The target is a DUF2969 domain-containing protein from Lactobacillaceae.

Target sequence: MARREKNVEIFEEEKMVNGNIVLELKTEKNELGSVRQDGNRFVVLLPNGETFKASSQKEAINILIRDYHLHRVN

Starting nanobody, numbered sequentially along the chain: QLQLVETGGGLVKPGGSLRLSCVVSGFTVGDYDMAWVRQAPGKELEWVSSISDGGGSTYYEDSVKGRFTISTDNAKNTLYLQMSSLKPEDTAVYYCARDINLSGVSYLYHWGQGTQVTVSS

A model of the two together, with the target as the first chain:
Amino acid sequence: MARREKNVEIFEEEKMVNGNIVLELKTEKNELGSVRQDGNRFVVLLPNGETFKASSQKEAINILIRDYHLHRVN
Amino acid sequence: QLQLVETGGGLVKPGGSLRLSCVVSGFTVGDYDMAWVRQAPGKELEWVSSISDGGGSTYYEDSVKGRFTISTDNAKNTLYLQMSSLKPEDTAVYYCARDINLSGVSYLYHWGQGTQVTVSS
Repeated sequence: MARREKNVEIFEEEKMVNGNIVLELKTEKNELGSVRQDGNRFVVLLPNGETFKASSQKEAINILIRDYHLHRVN
Repeated sequence: QLQLVETGGGLVKPGGSLRLSCVVSGFTVGDYDMAWVRQAPGKELEWVSSISDGGGSTYYEDSVKGRFTISTDNAKNTLYLQMSSLKPEDTAVYYCARDINLSGVSYLYHWGQGTQVTVSS
């Protein structure tokens, strides 16, 4: 009996965007968005253009994954 | 810097045992659900085992139940996979990952290069 029937592998990639180092998160087929550090804060950019500020990279990554989950698997 | 380093792989005969280690830096291993996953050549990533934050619950894919044991050691910030009764079909690169489970979907976020396990006579 399988406990986990669906797995989604998340990849990260560092890129230079407009002179800033940006962490992009994606699956094999879809982009989740990106995170860049801005001082002590992390700016999350979603695929729809919305932005959020997070206090840690962990929080920023969680925002991306939760947003992807709510918009792709519901 | 967030880092996950897998070690402990190798060549082993069927029926043998190995213990894989995943040394974590940049976060506390016990604060997250963690997983072992594997990928055989030419195959999709396969979830193997997970352990809940705090270590309260462990989960196993059906083909490894009774043979593999997942655990953590917070003092060493290390995740383990004890493998026994190894079979040729266990041959794969093994990765540790942060397991973010939302409504039955596992989002497997991993950063390591993996460790090769080869089970062959």

Every verdict on binding here comes from a predicted score for the interface, and the structures too are computed rather than measured.

Problem: What does L108F, which puts an aromatic ring in place of a leucine in the binder's CDR3 loop, do to the design?

Solution: It is predicted to be harmless, but brings no gain. Neither version has a reliable placement on the target, and the starting nanobody remains the working design.

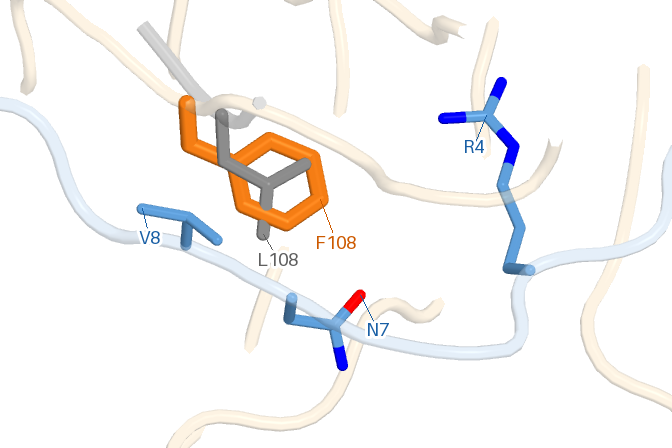
L108F, with the old side chain in gray, the new one in orange, and target residues Arg4, Asn7 and Val8 in blue. Each close-up shows one of several predicted models, with close polar atoms joined by dashes; the text follows the consensus of the predictions, so the two can differ.

Problem: How does Y107W, which enlarges the aromatic side chain next door, fare?

Solution: The predicted effect is negative, so Tyr107 stays. With the binding mode uncertain before and after, contacts cannot say why.

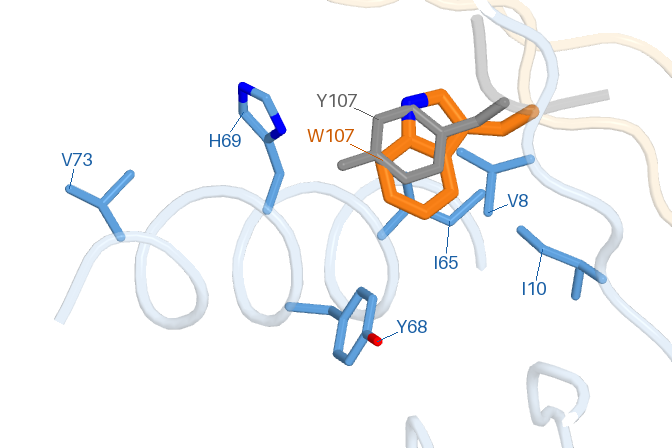
Y107W, shown with target residues including Val8, Ile10, Tyr68 and His69.

Problem: What happens when G104H gives a flexible CDR3 glycine an imidazole side chain?

Solution: The score hardly moves, and the modelled complex remains doubtful. The working design keeps Gly104.

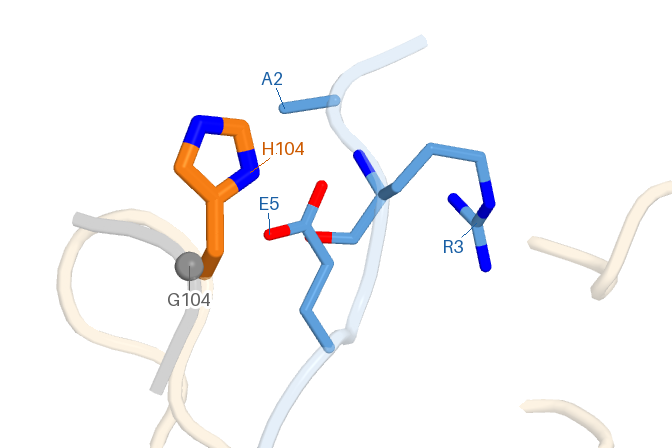
G104H, with the target's Ala2, Arg3 and Glu5.

Problem: Does V105T, which keeps a branched shape in CDR3 but adds a hydroxyl, make a difference?

Solution: Its predicted effect is neutral. The nanobody still finds no convincing position, and the mutation is left behind.

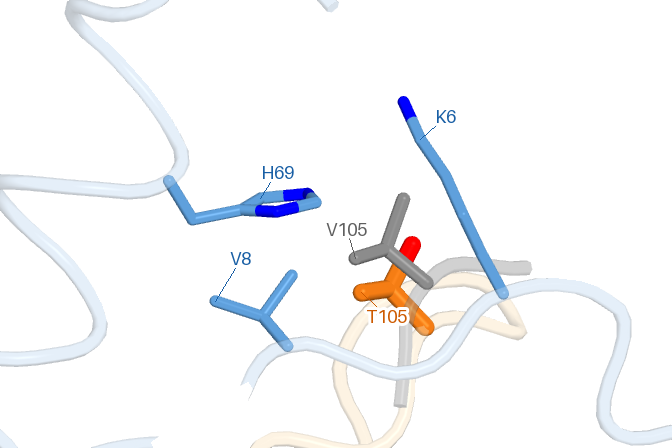
V105T, with the target's Lys6, Val8 and His69.

Problem: What follows from S106P, a proline in the same loop?

Solution: This mutation is predicted to be harmful and is dropped. Proline restricts the backbone and removes its amide hydrogen, either of which might matter, but neither structure is dependable enough to tell.

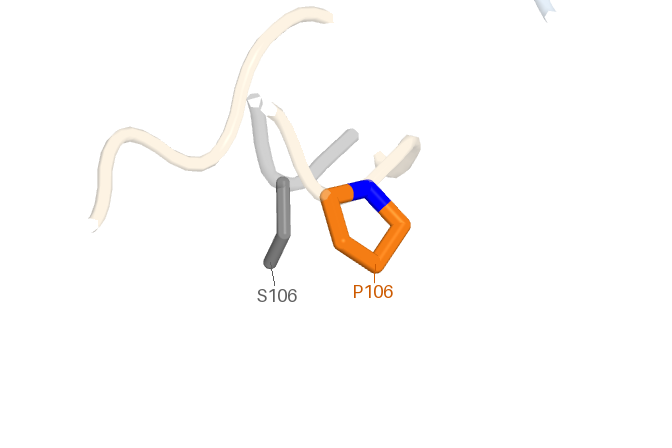
S106P, with the old binder laid onto the new pose and no target residue close enough to draw.

Problem: How does Y107V, which trades the binder's tyrosine for a small branched side chain, compare?

Solution: The variant is inferior by the score, and Tyr107 again stays. There are no trustworthy contacts to explain the loss.

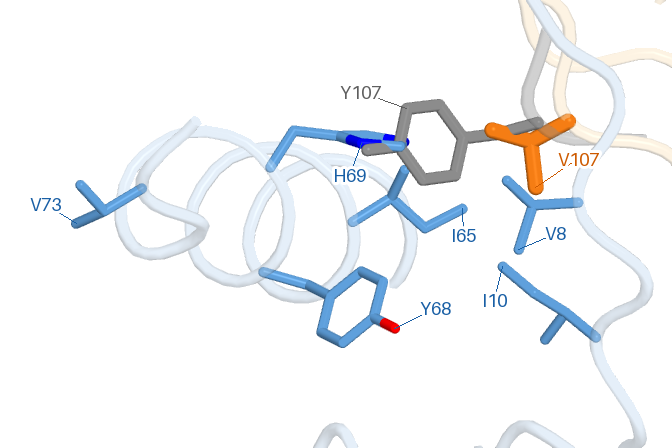
Y107V, shown with target residues including Val8, Ile10, Ile65 and Tyr68.

Problem: And Y107L, with a longer aliphatic side chain at that position?

Solution: It too has a negative predicted effect and is set aside. The placement is still uncertain, but the results for tryptophan, valine and leucine suggest that hydrophobicity alone cannot replace this tyrosine.

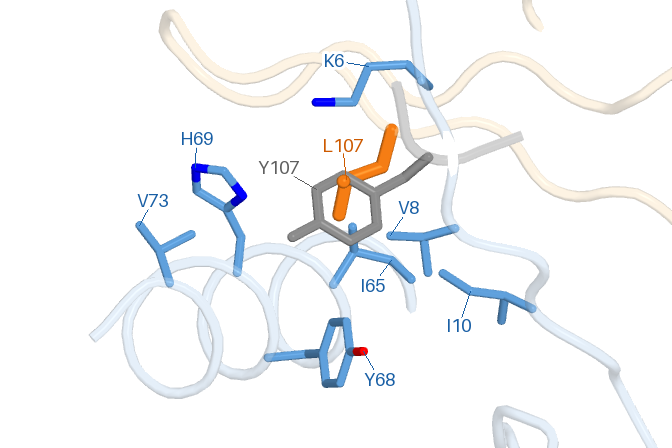
Y107L, shown with target residues including Lys6, Val8, Ile65 and His69.

Problem: What comes of L102F, an aromatic ring earlier in CDR3?

Solution: By the score, the variant is level with the working design. Its position on the target is unresolved, and the mutation is not adopted.

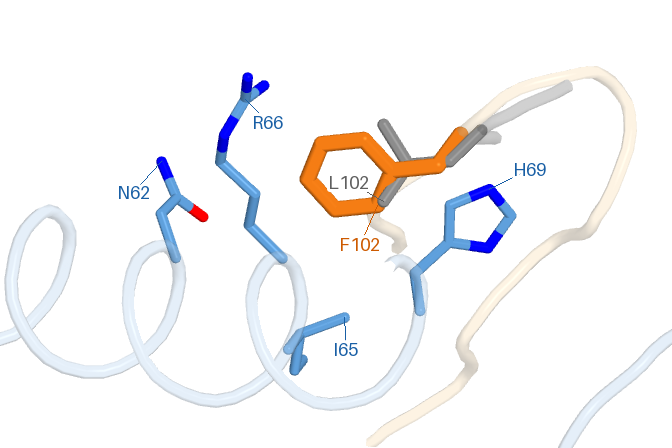
L102F, with the target's Asn62, Ile65, Arg66 and His69.

Problem: What is the effect of Y109F, which removes only a hydroxyl from CDR3?

Solution: It is predicted to be helpful, and this variant becomes the working design. The nanobody now has a credible placement, with its Phe109 resting against the target's Ile10, Glu12, Ile61 and Ile65. A patch rich in isoleucine plausibly prefers a plain ring, since burying a hydroxyl without a partner is costly. Tyr109 has no reliable contacts for comparison, so this is an inference.

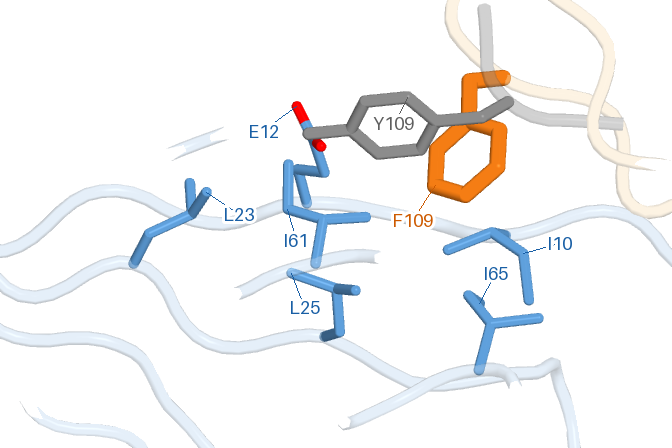
Y109F, shown with target residues including Ile10, Glu12, Ile61 and Ile65.

Problem: How does L102F+S103G, which adds a ring and removes the neighbouring side chain in CDR3, turn out?

Solution: The pair is superior by the score, and both mutations are carried forward. The binder's Leu102 lies against Ile65 and His69 of the target's helix, whereas Phe102 lies against Arg66 and His69. Binder residue 103 only grazes His69, as serine or as glycine. The ring may suit the flat groups of arginine and histidine while glycine lets the loop adjust. Neither mutation can take the credit, since L102F alone is tested only before Y109F, where it is neutral.

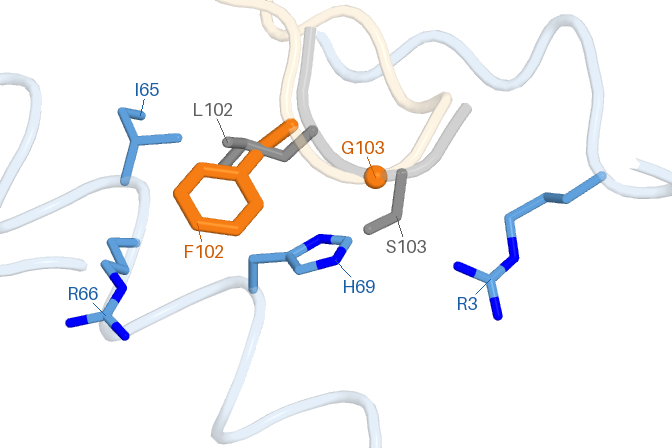
L102F+S103G, with the target's Arg3, Ile65, Arg66 and His69.

Problem: What does S106H, a histidine in place of a small polar CDR3 residue, bring?

Solution: The predicted effect is strongly positive, and His106 joins the working design. Like serine, it forms backbone-to-backbone hydrogen bonds with the target's Lys6 and Val8. The difference appears next door, where the binder's Tyr107 gains a hydrogen bond to target Arg72. Histidine may help seat the loop, although its own contacts do not explain so large a gain.

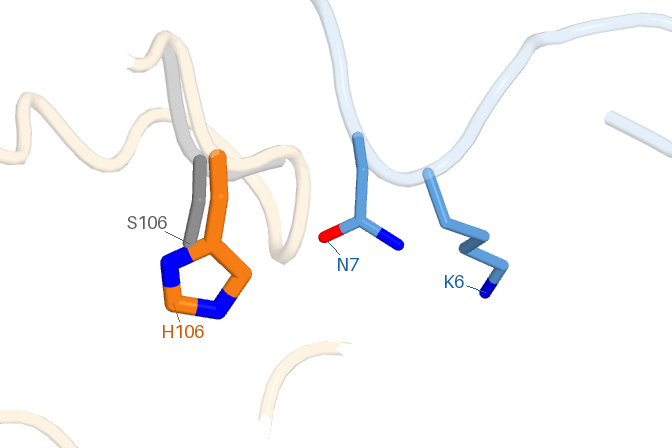
S106H, with the target's Lys6 and Asn7.

Problem: How does the design respond to G103E, a negative charge in CDR3?

Solution: The mutation is predicted to be harmless and no more, so Gly103 stays. Glutamate packs against the target's His69 and hydrogen-bonds to it, where glycine only brushes it. The cost of ordering and desolvating a long charged side chain may cancel that benefit.

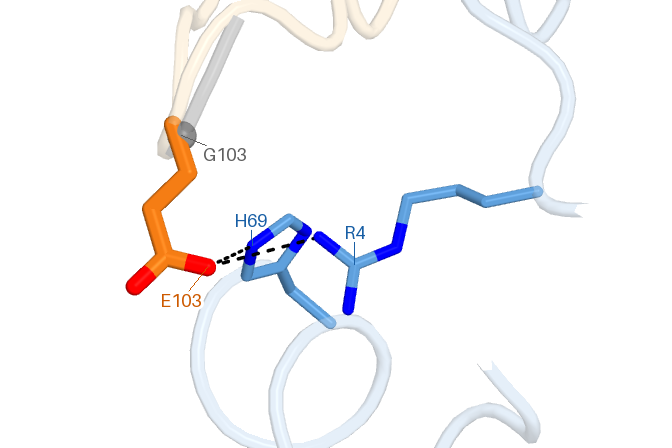
G103E, with the target's Arg4 and His69.

Problem: What does Y107L do in the present working design?

Solution: It is predicted to be very harmful and is rejected. The binder's Tyr107 nestles among the target's Val8, Ile10, Ile65, Tyr68 and His69, and hydrogen-bonds to His69 and Arg72. With leucine, the nanobody can no longer be placed reliably, which suggests that the tyrosine anchors the interface.

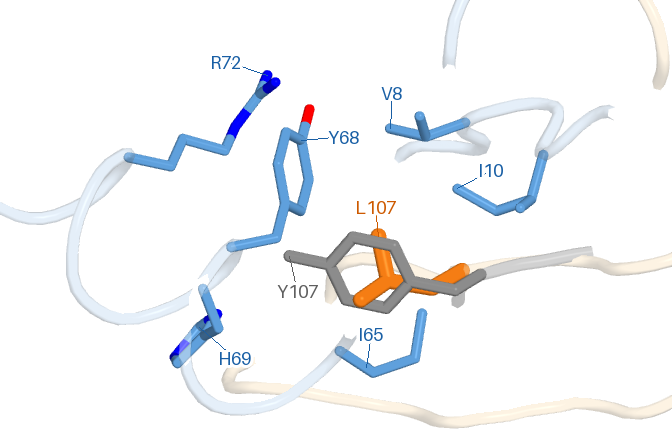
Y107L, shown with target residues including Ile10, Tyr68, His69 and Arg72.

Problem: What about Y107N, which offers a polar amide there?

Solution: This variant is far inferior by the score, and tyrosine is retained. Asn107 still touches the target's Ile10, Ile65 and His69 and keeps the hydrogen bond to His69, but loses Val8, Tyr68 and Arg72. Elsewhere, binder Phe102 loses its contact with target Ile65, which it makes in the working design. The binder's Trp47 and His106 pick up target Glu5, and its Val105 meets target Val8, evidently without compensating. Asparagine seems too short to supply tyrosine's packing and reach.

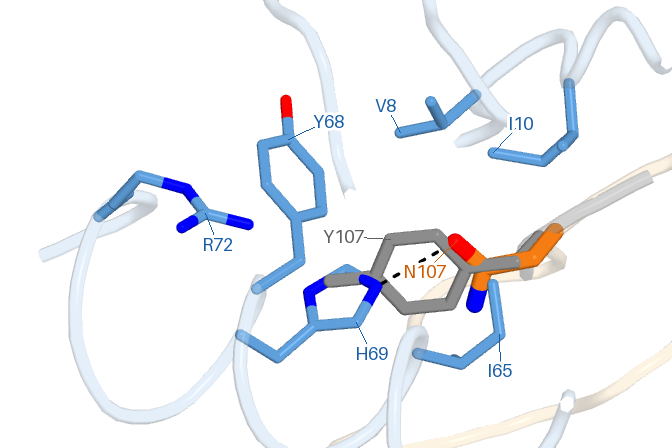
Y107N, shown with target residues including Val8, Ile65, His69 and Arg72.

Problem: Does D31E, which lengthens an acidic side chain in CDR1, matter?

Solution: The predicted effect is negligible, and Asp31 stays. Either residue hydrogen-bonds to the target's Lys58 through the backbone, which probably makes side-chain length unimportant.

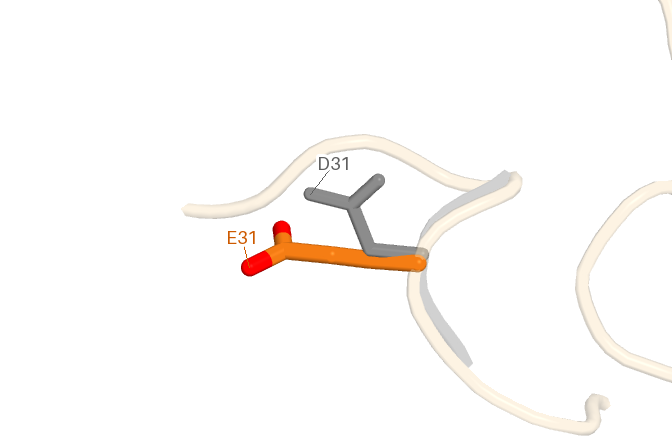
D31E, with no target residue near enough to be drawn.

Problem: What results from V105D, which replaces a hydrophobic CDR3 residue with an acidic one?

Solution: It is predicted to be helpful and enters the working design. Val105 leans on the target's Lys6 and His69. Asp105 gives up Lys6, keeps the packing against His69 and adds a hydrogen bond to it, and forms salt bridges with the target's Arg4 and Arg72. Charge pairing is the likely reason. That would also fit the neutral result for uncharged threonine, though V105T is tested only on the starting nanobody.

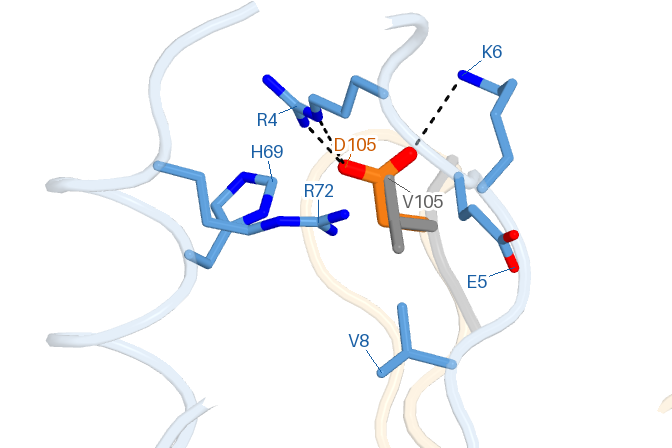
V105D, shown with target residues including Arg4, Lys6, His69 and Arg72.

The best design overall carries L102F+S103G+V105D+S106H+Y109F. It is far superior to the start by the score, and its interface is predicted with confidence.

Final sequence: QLQLVETGGGLVKPGGSLRLSCVVSGFTVGDYDMAWVRQAPGKELEWVSSISDGGGSTYYEDSVKGRFTISTDNAKNTLYLQMSSLKPEDTAVYYCARDINFGGDHYLFHWGQGTQVTVSS

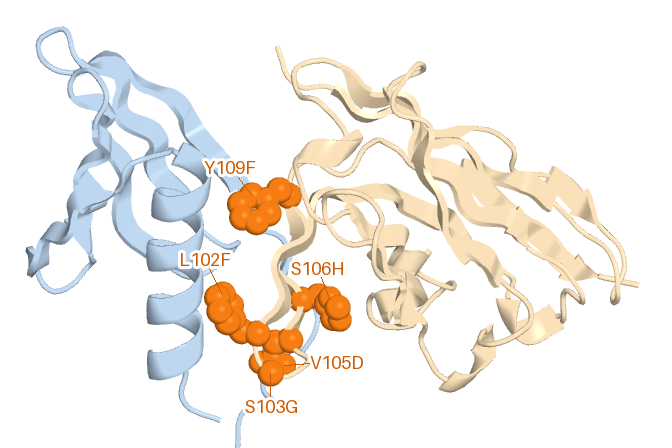
The whole final complex, with the target in pale blue, the binder in pale orange, and side chains that differ from the start as orange spheres.

What, then, does this target want from a binder? The predictions favor a CDR3 that pairs with the target's strand while packing against its helix. The binder's His106 and Leu108 supply the pairing, through backbone hydrogen bonds to target Lys6, Val8 and Ile10, and histidine is much preferred to serine at 106. Binder position 107 calls for tyrosine, which spans strand and helix and reaches target His69 and Arg72. Position 109 favors a ring without a hydroxyl against the target's isoleucines, and position 105 an aspartate facing its Arg4 and Arg72. The binder's Phe102, favored together with Gly103, covers target Ile65, Arg66 and His69.

Around this modelled core, the binder's Asp31, Tyr32 and Asp53 meet target Lys58, while its Leu45, Ile100, His110 and Trp111 meet target Asn7, Ile65, Glu12 and Glu9, respectively. Of these, only position 31 is tested.

The predictions argue against proline at binder position 106, and show no reward for glutamate at 103 or 31. Above all, they argue against giving up Tyr107, where larger, aliphatic and small polar replacements are all inferior.